Sequence changes in an antibody Fv directed at a UPF0033 domain-containing protein

The target was a UPF0033 domain-containing protein from a Clostridia bacterium: MREIDVCGMSCPEPVIRTQQELKNITPGEKLRVLVDSDTARENITRLVTSKNLKMEVTKKEDYYALEIEA

The starting Fv, with VH and VL each numbered sequentially, was: VH: EVKLVESEGGLVQPGSSMKFSCTASGFTIGRKFMAWVRQVPGKGLEWVANIVGLSGRIDYLDSLKSRFIISRDNAKNILYLQMSSLKSEDTATYYCARFNRLSQKIYWGQGTTLTVSS VL: DIVMTQSQKFMSTSVGDRVSVTCKASQNVGNLLAWYQQKPGQSPKALIYSASSRQSGVPDRFTGSGSGTDFTLTINNVQSEDLAYFCQQIFDPPLTFGGGTKLEIK

Backbone model:
């Protein structure tokens, strides 16, 4: 599973990095994105929804783990 | 229990170098938002530098980035601040900190005092 | 770096008063603004996050307001302690602080 950590970044960087990584994974493959803000989680959710991809959110102590299936 | 303990401070002359360490316990620092924050006597707080998450993204206060280096040893669970070309305005209490960006809380160390005086 | 300005370094007040501490950001930070209280000899205590949300255990006499660049901490029923208040933007690292406002109790 490919993972990127965009914690500490401000909009629009988390969305840009996620979009870039989605281009690098094959259909059926999963991408995990670590984010540390509600704004980043919401914006990535919007991106994923616009692409009709599945996403699961897990809240950890200091961040969210977003698992996206391409 | 989250605990952060800074190394002993000191009195140094201008132009000197100093390195602080911060030992973390109760959590592992490698995926956390770790920072150094300082407070000048009788003045406000100043965010010095941070190192964040798995990527190790580093940000510095612009005025300090030529002289200060943040680093970490994830295996030993230690955060570092290397300070060079020290000036009298660097006299402060330095805190090791963990920042939880979701809850917007800072967990503070006890603080360690650097005095830069001729 | 985003500059945070607290234009009033000292404010005179009396026990029971209502005071407003202001903070201005050099650019739009949305609602990503925190307020801290510091007592002499202690580390700062978080009061407000996201501009207006109280941290757990913080009394409702502390109220945060504002968004964008202009923020206010309102303190009702000021208590008889020598306290300082700091704002911090949590929008973009480095997460800069304001210079602080110290209440002088008469």
């Amino acid at each position: 599973m490919r993972e990127i950590d965009v914690c500490g970044m401000s909009c629009p960087e988390p969305v840009i990095r996620t979009q870039q990584e989605l281009k690098n994974i094959t259909p059926g493959e999963k991408l995990r994105v670590l984010v540390d803000s509600d704004t980043a989680r919401e914006n990535i959710t919007r991106l994923v929804t616009s692409k009709n991809l599945k996403m699961e959110v897990t809240k950890k102590e200091d961040y969210y783990a977003l698992e996206i299936e391409a | 229990e989250v605990k952060l303990v800074e190394s002993e401070g000191g009195l140094v002359q201008p132009g000197s170098s100093m390195k602080f360490s911060c030992t973390a316990s109760g959590f592992t620092i490698g995926r956390k938002f770790m920072a150094w924050v300082r407070q000048v006597p009788g003045k406000g707080l100043e965010w010095v530098a941070n190192i964040v998450g798995l990527s190790g993204r580093i940000d510095y206060l612009d005025s300090l980035k030529s002289r200060f280096i943040i680093s970490r040893d994830n295996a030993k669970n230690i955060l570092y601040l290397q300070m060079s070309s020290l000036k009298s305005e660097d006299t402060a209490t330095y805190y090791c900190a963990r920042f939880n960006r979701l809850s917007q809380k800072i967990y503070w160390g006890q603080g360690t005092t650097l005095t830069v005086s001729s | 770096d985003i500059v945070m300005t607290q234009s009033q370094k000292f404010m005179s007040t009396s026990v029971g008063d209502r005071v407003s501490v202001t903070c201005k950001a050099s650019q739009n930070v949305g609602n990503l603004l925190a307020w801290y209280q510091q007592k002499p000899g202690q580390s700062p205590k978080a009061l407000i996050y996201s501009a207006s949300s109280r941290q757990s255990g913080v009394p409702d006499r502390f109220t945060g307001s504002g968004s964008g660049t202009d923020f206010t901490l309102t303190i009702n029923n000021v208590q008889s302690e020598d306290l300082a208040y700091f704002c911090q933007q949590i929008f973009d690292p480095p997460l800069t602080f304001g210079g602080g406002t110290k209440l002088e109790i008469k």

All structures were computed rather than measured, so every effect on binding drawn from them is a prediction.

1. VH p.Arg101Tyr/p.Leu102Phe altered CDR-H3, where Arg101 formed a salt bridge with target Asp36 and hydrogen-bonded to the backbone of target Gly8 and Met9. Leu102 rested against target Asp36, Ser37, Asp62, Tyr63 and Tyr64. Predicted affinity fell far below that of the starting design. No reliable complex emerged, perhaps because the rings added bulk while sacrificing the charge pair.

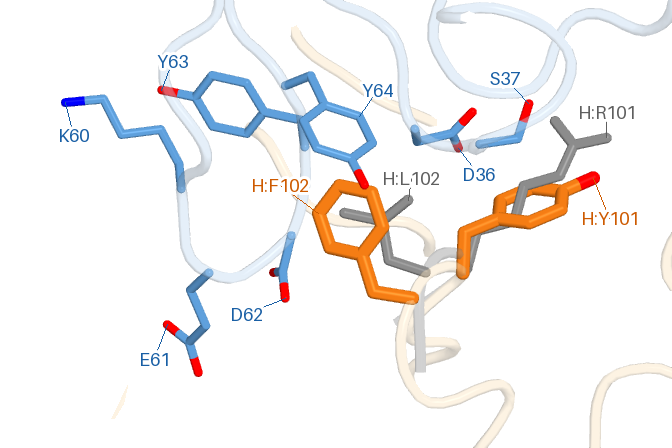
VH p.Arg101Tyr/p.Leu102Phe near target Asp36 and Tyr64, with old side chains gray, new ones orange and target residues blue. Dashes in these pictures mark polar contacts in a single prediction; the discussion ignores those that don't recur across predictions.

2. VH p.Asn100Leu/p.Arg101Lys replaced the same arginine and its neighbor, which hydrogen-bonded to the target's Glu61 backbone and touched its Asp62. The pair was predicted to impair binding severely, and its placement was uncertain. Positive charge alone apparently could not sustain this loop's polar contacts.

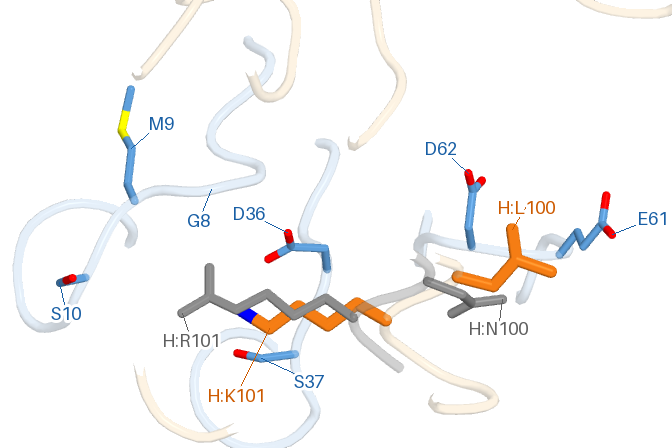
VH p.Asn100Leu/p.Arg101Lys near target Asp36, Glu61 and Asp62.

3. VH p.Val52Glu/p.Leu102Phe with VL p.Asp92His changed Leu102, a CDR-H2 valine touching target Cys7, and a CDR-L3 aspartate hydrogen-bonded to target Ser10. The variant scored far below the running best. Without a dependable structure, charge burial at VH 52 and crowding at VH 102 remained conjectures.

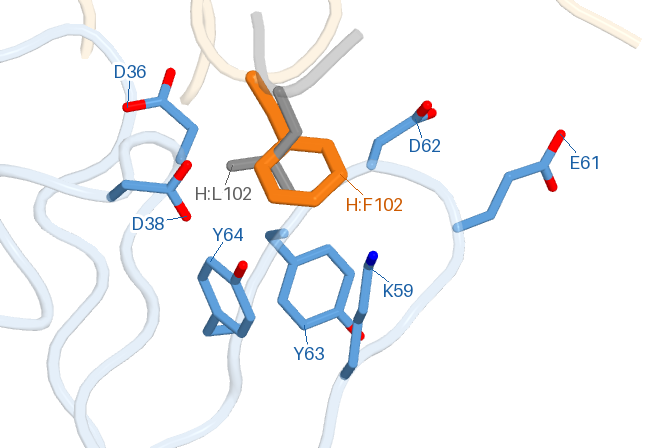
VH p.Leu102Phe near target Asp36, Tyr63 and Tyr64.

4. VH p.Arg31Lys/p.Arg101Ala came with VL p.Pro93Asn. Arg31 in CDR-H1 paired with target Glu3, while Pro93 grazed target Gly8 and Ser10. Predicted affinity fell steeply. Asn93 hydrogen-bonded to the target's Gly8 backbone, but Lys31 only brushed the target and Ala101 merely touched its Asp36. Losing both salt bridges probably outweighed the new bond.

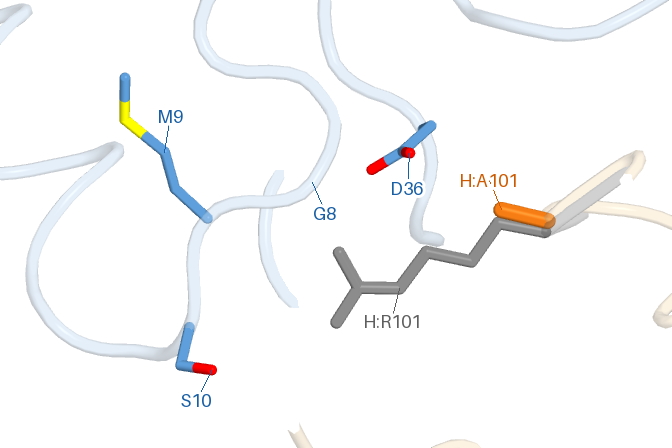
VH p.Arg101Ala near target Gly8, Met9 and Asp36.

5. VH p.Arg57Val/p.Asn100Asp replaced a CDR-H2 arginine lying against target Met9 and the asparagine bonded to target Glu61. This step scored far below the running best. Val57 still met Met9, but Asp100 lost the bond and sat beside target Asp62, while VH Arg101 lost its hydrogen bonds to the target backbone. Repulsion between the aspartates may have displaced the loop.

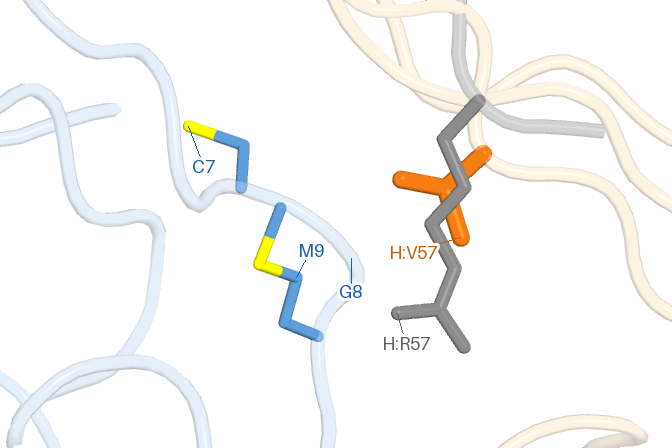
VH p.Arg57Val near target Cys7, Gly8 and Met9.

6. VH p.Val52Trp with VL p.Phe91Ile changed the valine on target Cys7 and a phenylalanine whose backbone bonded to target Ser10. Predicted affinity fell. Trp52 additionally reached target Gly8 and Asp36, but Ile91 made no lasting contact, and VH Arg101 again lost its bonds to the target backbone. The large indole possibly intruded on the arginine's site.

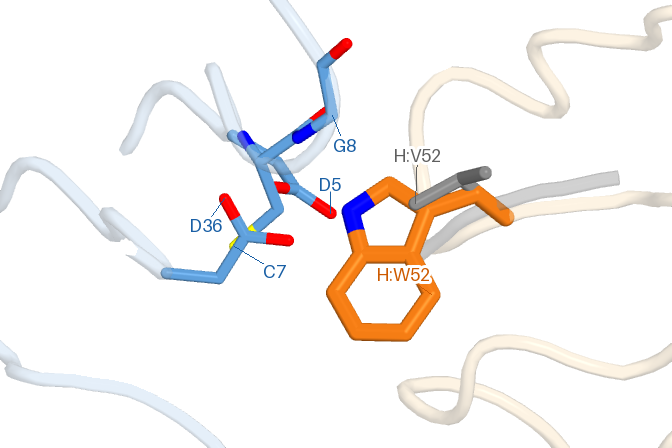
VH p.Val52Trp near target Cys7, Gly8 and Asp36.

7. VH p.Leu102Ile with VL p.Asp92Asn reshaped the side chain against target Tyr63 and Tyr64 and neutralized the one bonded to target Ser10. The pair was predicted to improve binding and became the running best. Ile102 retained target Asp36 and both tyrosines, while Asn92 touched target Ser10 and hydrogen-bonded to the Cys11 backbone. That bond, and less negative charge facing an acidic site, may have offset the lost links from VH Arg31 to target Glu3 and VH Arg101 to the target's Gly8 backbone.

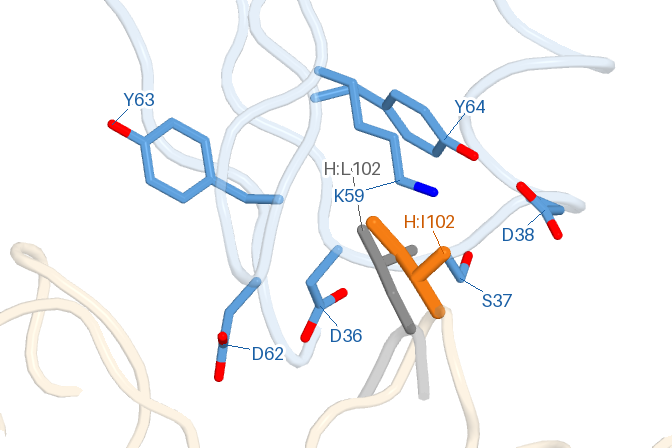
VH p.Leu102Ile near target Asp36, Tyr63 and Tyr64.

8. VH p.Ser55Gly/p.Arg57Ile came with VL p.Gly30Leu in CDR-L1. Ser55 skimmed target Asp5, Arg57 lay against target Met9, and Gly30 had no stable partner. Predicted affinity rose, and all three changes were kept. Ile57 held Met9, Gly55 remained peripheral and Leu30 brushed target Thr39, although VH Asn100 lost a hydrogen bond to target Asp62. A hydrophobic partner plausibly suited methionine, but its contribution was not isolated.

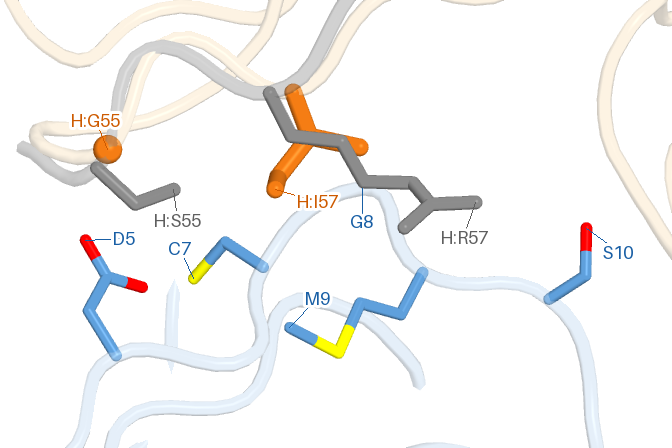
VH p.Ser55Gly/p.Arg57Ile near target Asp5 and Met9.

9. VH p.Gly30Glu accompanied VL p.Leu32Ile/p.Phe91Leu. Gly30 lacked a steady contact, Leu32 grazed target Thr39, and Phe91 now rested on target Cys11. Predicted affinity was essentially unchanged, so the running best stood. Glu30 found no partner and both VL replacements made only glancing contacts, consistent with the neutral result.

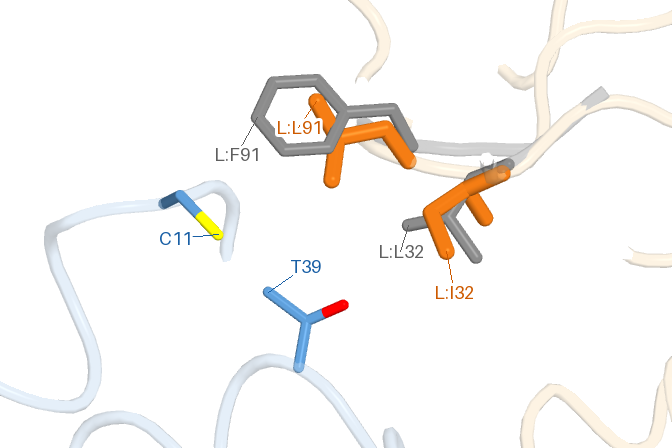
VL p.Leu32Ile/p.Phe91Leu near target Cys11 and Thr39.

10. VH p.Arg101Gly/p.Ile102Val with VL p.Pro93Val shortened two residues on target Asp36 and replaced the proline skirting target Gly8 and Ser10. The variant scored far below the running best and could not be placed reliably. Glycine removed the salt-bridging group and may also have loosened CDR-H3.

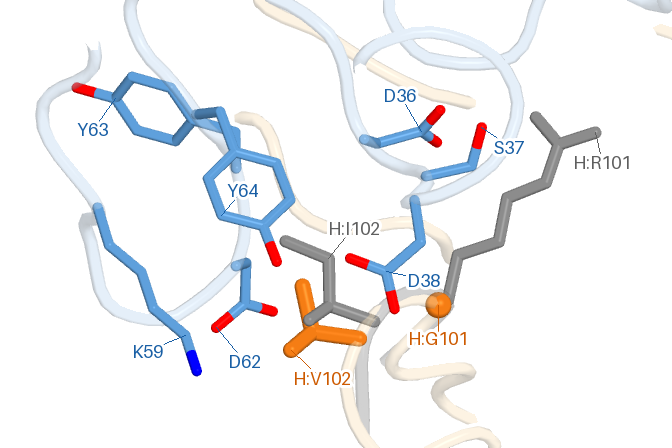
VH p.Arg101Gly/p.Ile102Val, overlaid on the earlier design's pose, near target Asp36 and Tyr64.

11. VH p.Phe99Ala, at a CDR-H3 residue grazing target Asp62, was combined with VL p.Leu32Ile/p.Phe91Leu, near target Thr39 and Cys11. This design scored above the running best and replaced it. Leu91 settled against Thr39, while Ile32 had no lasting contact. VH Arg101 gained packing with target Gly8, and VH Ile102 with target Ser37. Since step 9 shared the VL changes, removing the VH ring may have helped seat CDR-H3, unless VH Glu30 had masked a VL benefit.

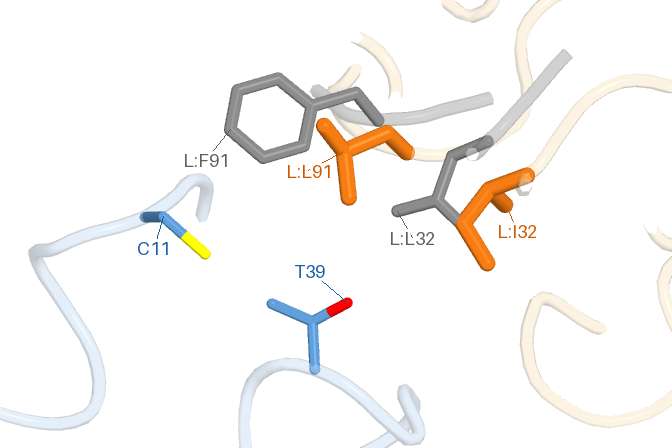
VL p.Leu32Ile/p.Phe91Leu beside target Cys11 and Thr39.

12. VH p.Lys32Arg/p.Arg101His changed a CDR-H1 lysine touching target Asp62 and the arginine paired with target Asp36. Predicted affinity fell sharply, with no trustworthy binding geometry. Histidine, shorter and mostly uncharged, was probably a poor partner for the aspartate.

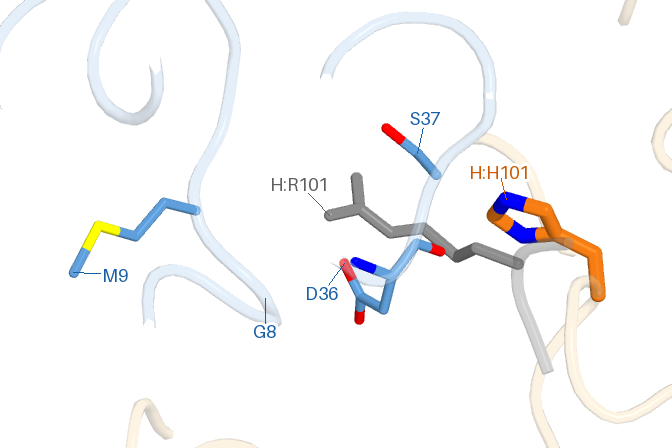
VH p.Arg101His near target Gly8, Met9 and Asp36.

13. VH p.Arg31Leu/p.Leu54Pro/p.Arg101Ser replaced that arginine and two partners of target Asp5. Arg31 now formed a salt bridge with it and touched target Tyr63, while Leu54 bonded to it through the backbone. The changes were predicted to impair binding greatly. No convincing complex was obtained, plausibly because two positive charges were gone and proline cannot donate a backbone hydrogen bond.

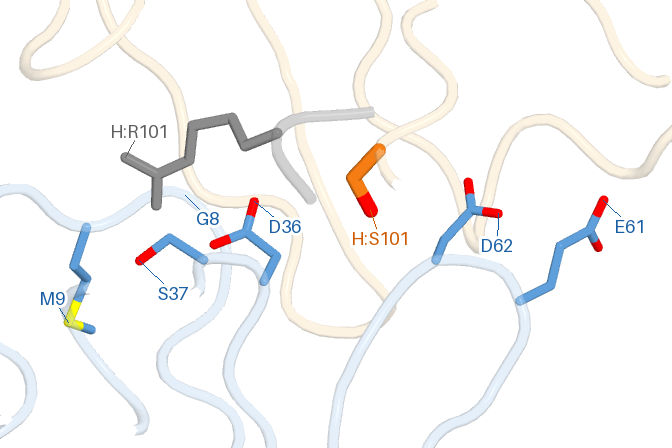
VH p.Arg101Ser, overlaid on the earlier design's pose, near target Met9 and Asp36.

14. VH p.Ile102Ser with VL p.Asn92Val exchanged the isoleucine against the target's tyrosines and the asparagine bonded to its Cys11. Predicted affinity fell markedly. Ser102 hydrogen-bonded to target Asp38, Tyr64 and the Asp36 backbone, while Val92 kept only the contact with target Ser10. The new polar bonds apparently could not repay the lost hydrophobic packing and Cys11 bond.

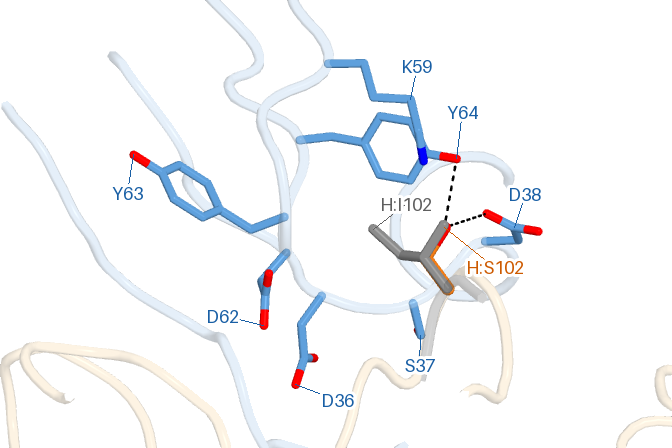
VH p.Ile102Ser near target Asp36, Asp38 and Tyr64.

15. VH p.Ile57Phe/p.Asn100Gln/p.Ile102Lys altered the partners of target Met9, Glu61 and the tyrosine pair, respectively. The variant scored below the running best. Phe57 added target Gly8, Gln100 bonded to target Asp62 instead of Glu61, and Lys102 kept the tyrosines while bonding to the target backbone at Asp36 and Lys60. These contacts did not readily explain the decline, although packing on target Ser37 and Thr39 was lost.

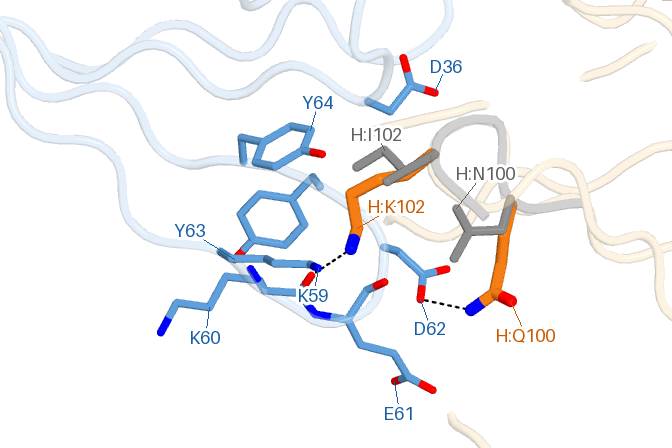
VH p.Asn100Gln/p.Ile102Lys near target Lys60, Asp62 and Tyr64.

16. VH p.Gly53Lys/p.Ile102Tyr enlarged a CDR-H2 glycine grazing target Asp5 and Cys7, and the isoleucine between target Asp36 and Tyr64. Predicted affinity fell far below that of the running best. The binding mode was unresolved, and either larger side chain could have crowded the interface.

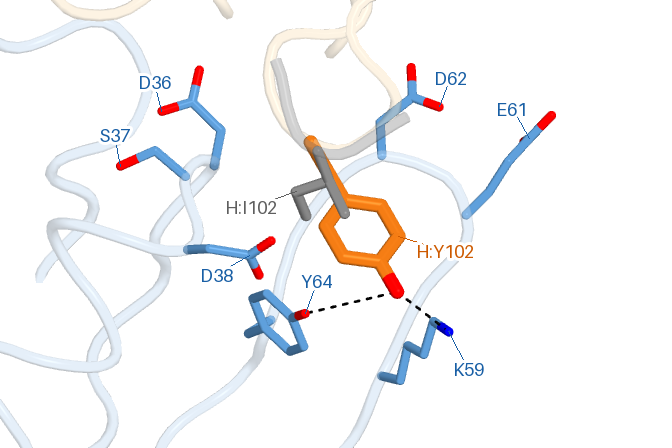
VH p.Ile102Tyr near target Asp36, Asp62 and Tyr64.

17. VH p.Gly53Gln/p.Arg101Tyr with VL p.Pro93Phe replaced the arginine on target Asp36 and two residues lightly touching the target between Asp5 and Ser10. The combination was predicted to impair binding severely and yielded no credible arrangement. Loss of the salt bridge was again a likely contributor.

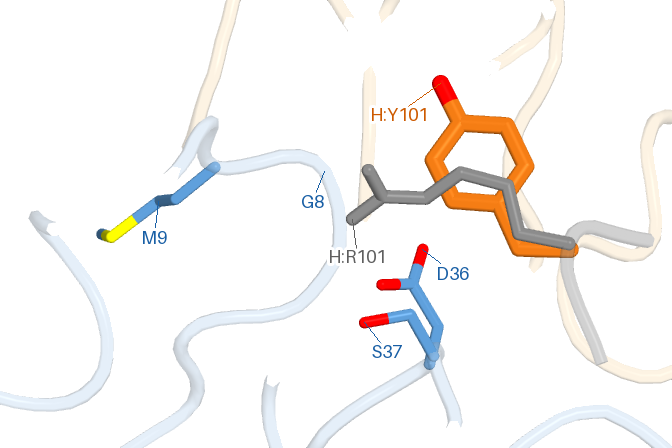
VH p.Arg101Tyr near target Gly8, Met9 and Asp36.

18. VH p.Arg101Tyr/p.Ile102Gln changed both CDR-H3 residues covering target Asp36 and Ser37. It scored far below the running best. Its orientation remained uncertain, presumably because the charge pair and the adjacent aliphatic contact were removed together.

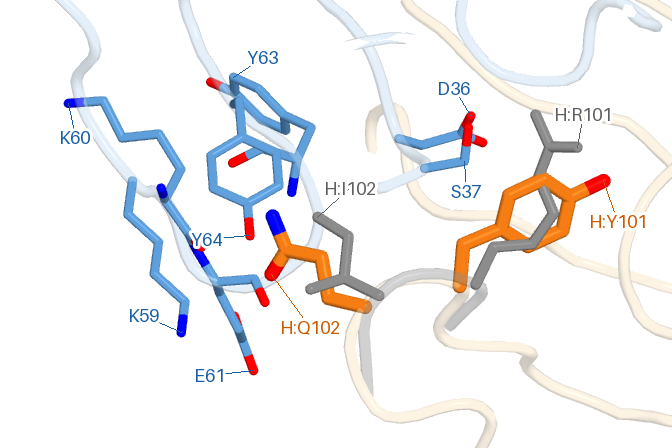
VH p.Arg101Tyr/p.Ile102Gln near target Asp36, Ser37 and Tyr64.

The best design came from step 11, with predicted binding far above that of the start. It carried VH p.Ser55Gly/p.Arg57Ile/p.Phe99Ala/p.Leu102Ile and VL p.Gly30Leu/p.Leu32Ile/p.Phe91Leu/p.Asp92Asn, and its interface was modelled with confidence. Its sequence was: VH: EVKLVESEGGLVQPGSSMKFSCTASGFTIGRKFMAWVRQVPGKGLEWVANIVGLGGIIDYLDSLKSRFIISRDNAKNILYLQMSSLKSEDTATYYCARANRISQKIYWGQGTTLTVSS VL: DIVMTQSQKFMSTSVGDRVSVTCKASQNVLNILAWYQQKPGQSPKALIYSASSRQSGVPDRFTGSGSGTDFTLTINNVQSEDLAYFCQQILNPPLTFGGGTKLEIK

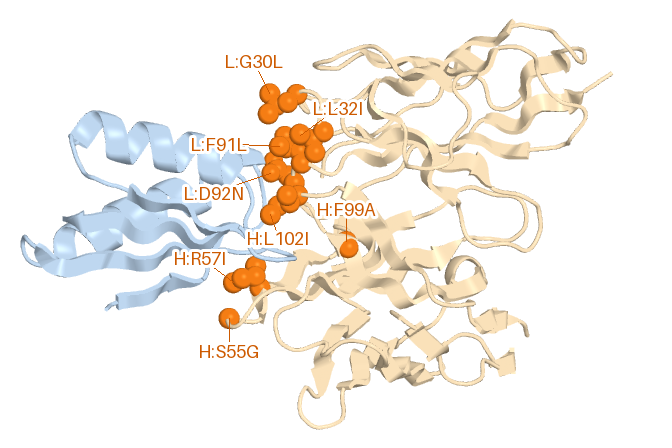
The whole final complex, with the target pale blue, the binder pale orange and side chains differing from the start as orange spheres.

Overall, the predictions favored a binder centered on CDR-H3. Arginine at VH 101 paired with target Asp36 and bonded to the Met9 backbone. Every variant lacking it scored far lower, although each also carried other changes. Beside it, a medium aliphatic residue at VH 102 suited target Tyr63 and Tyr64, while VH Lys32, Arg98 and the neutral Asn100 met the target's acidic Glu61 and Asp62.

Around this core, the favored design placed VH Arg31 and the VH Leu54 backbone at target Asp5, and an amide at VL 92 against the target's Cys11 backbone. Compact hydrophobic residues at VH 52, VH 57 and VL 91 covered target Cys7, Met9 and Thr39, respectively, and VH 99 was small. As far as combined changes could show, the predictions disfavored replacing VH Arg101, aromatic or polar residues at VH 102, an acid at VH 100, and added bulk at VH 52 or 53.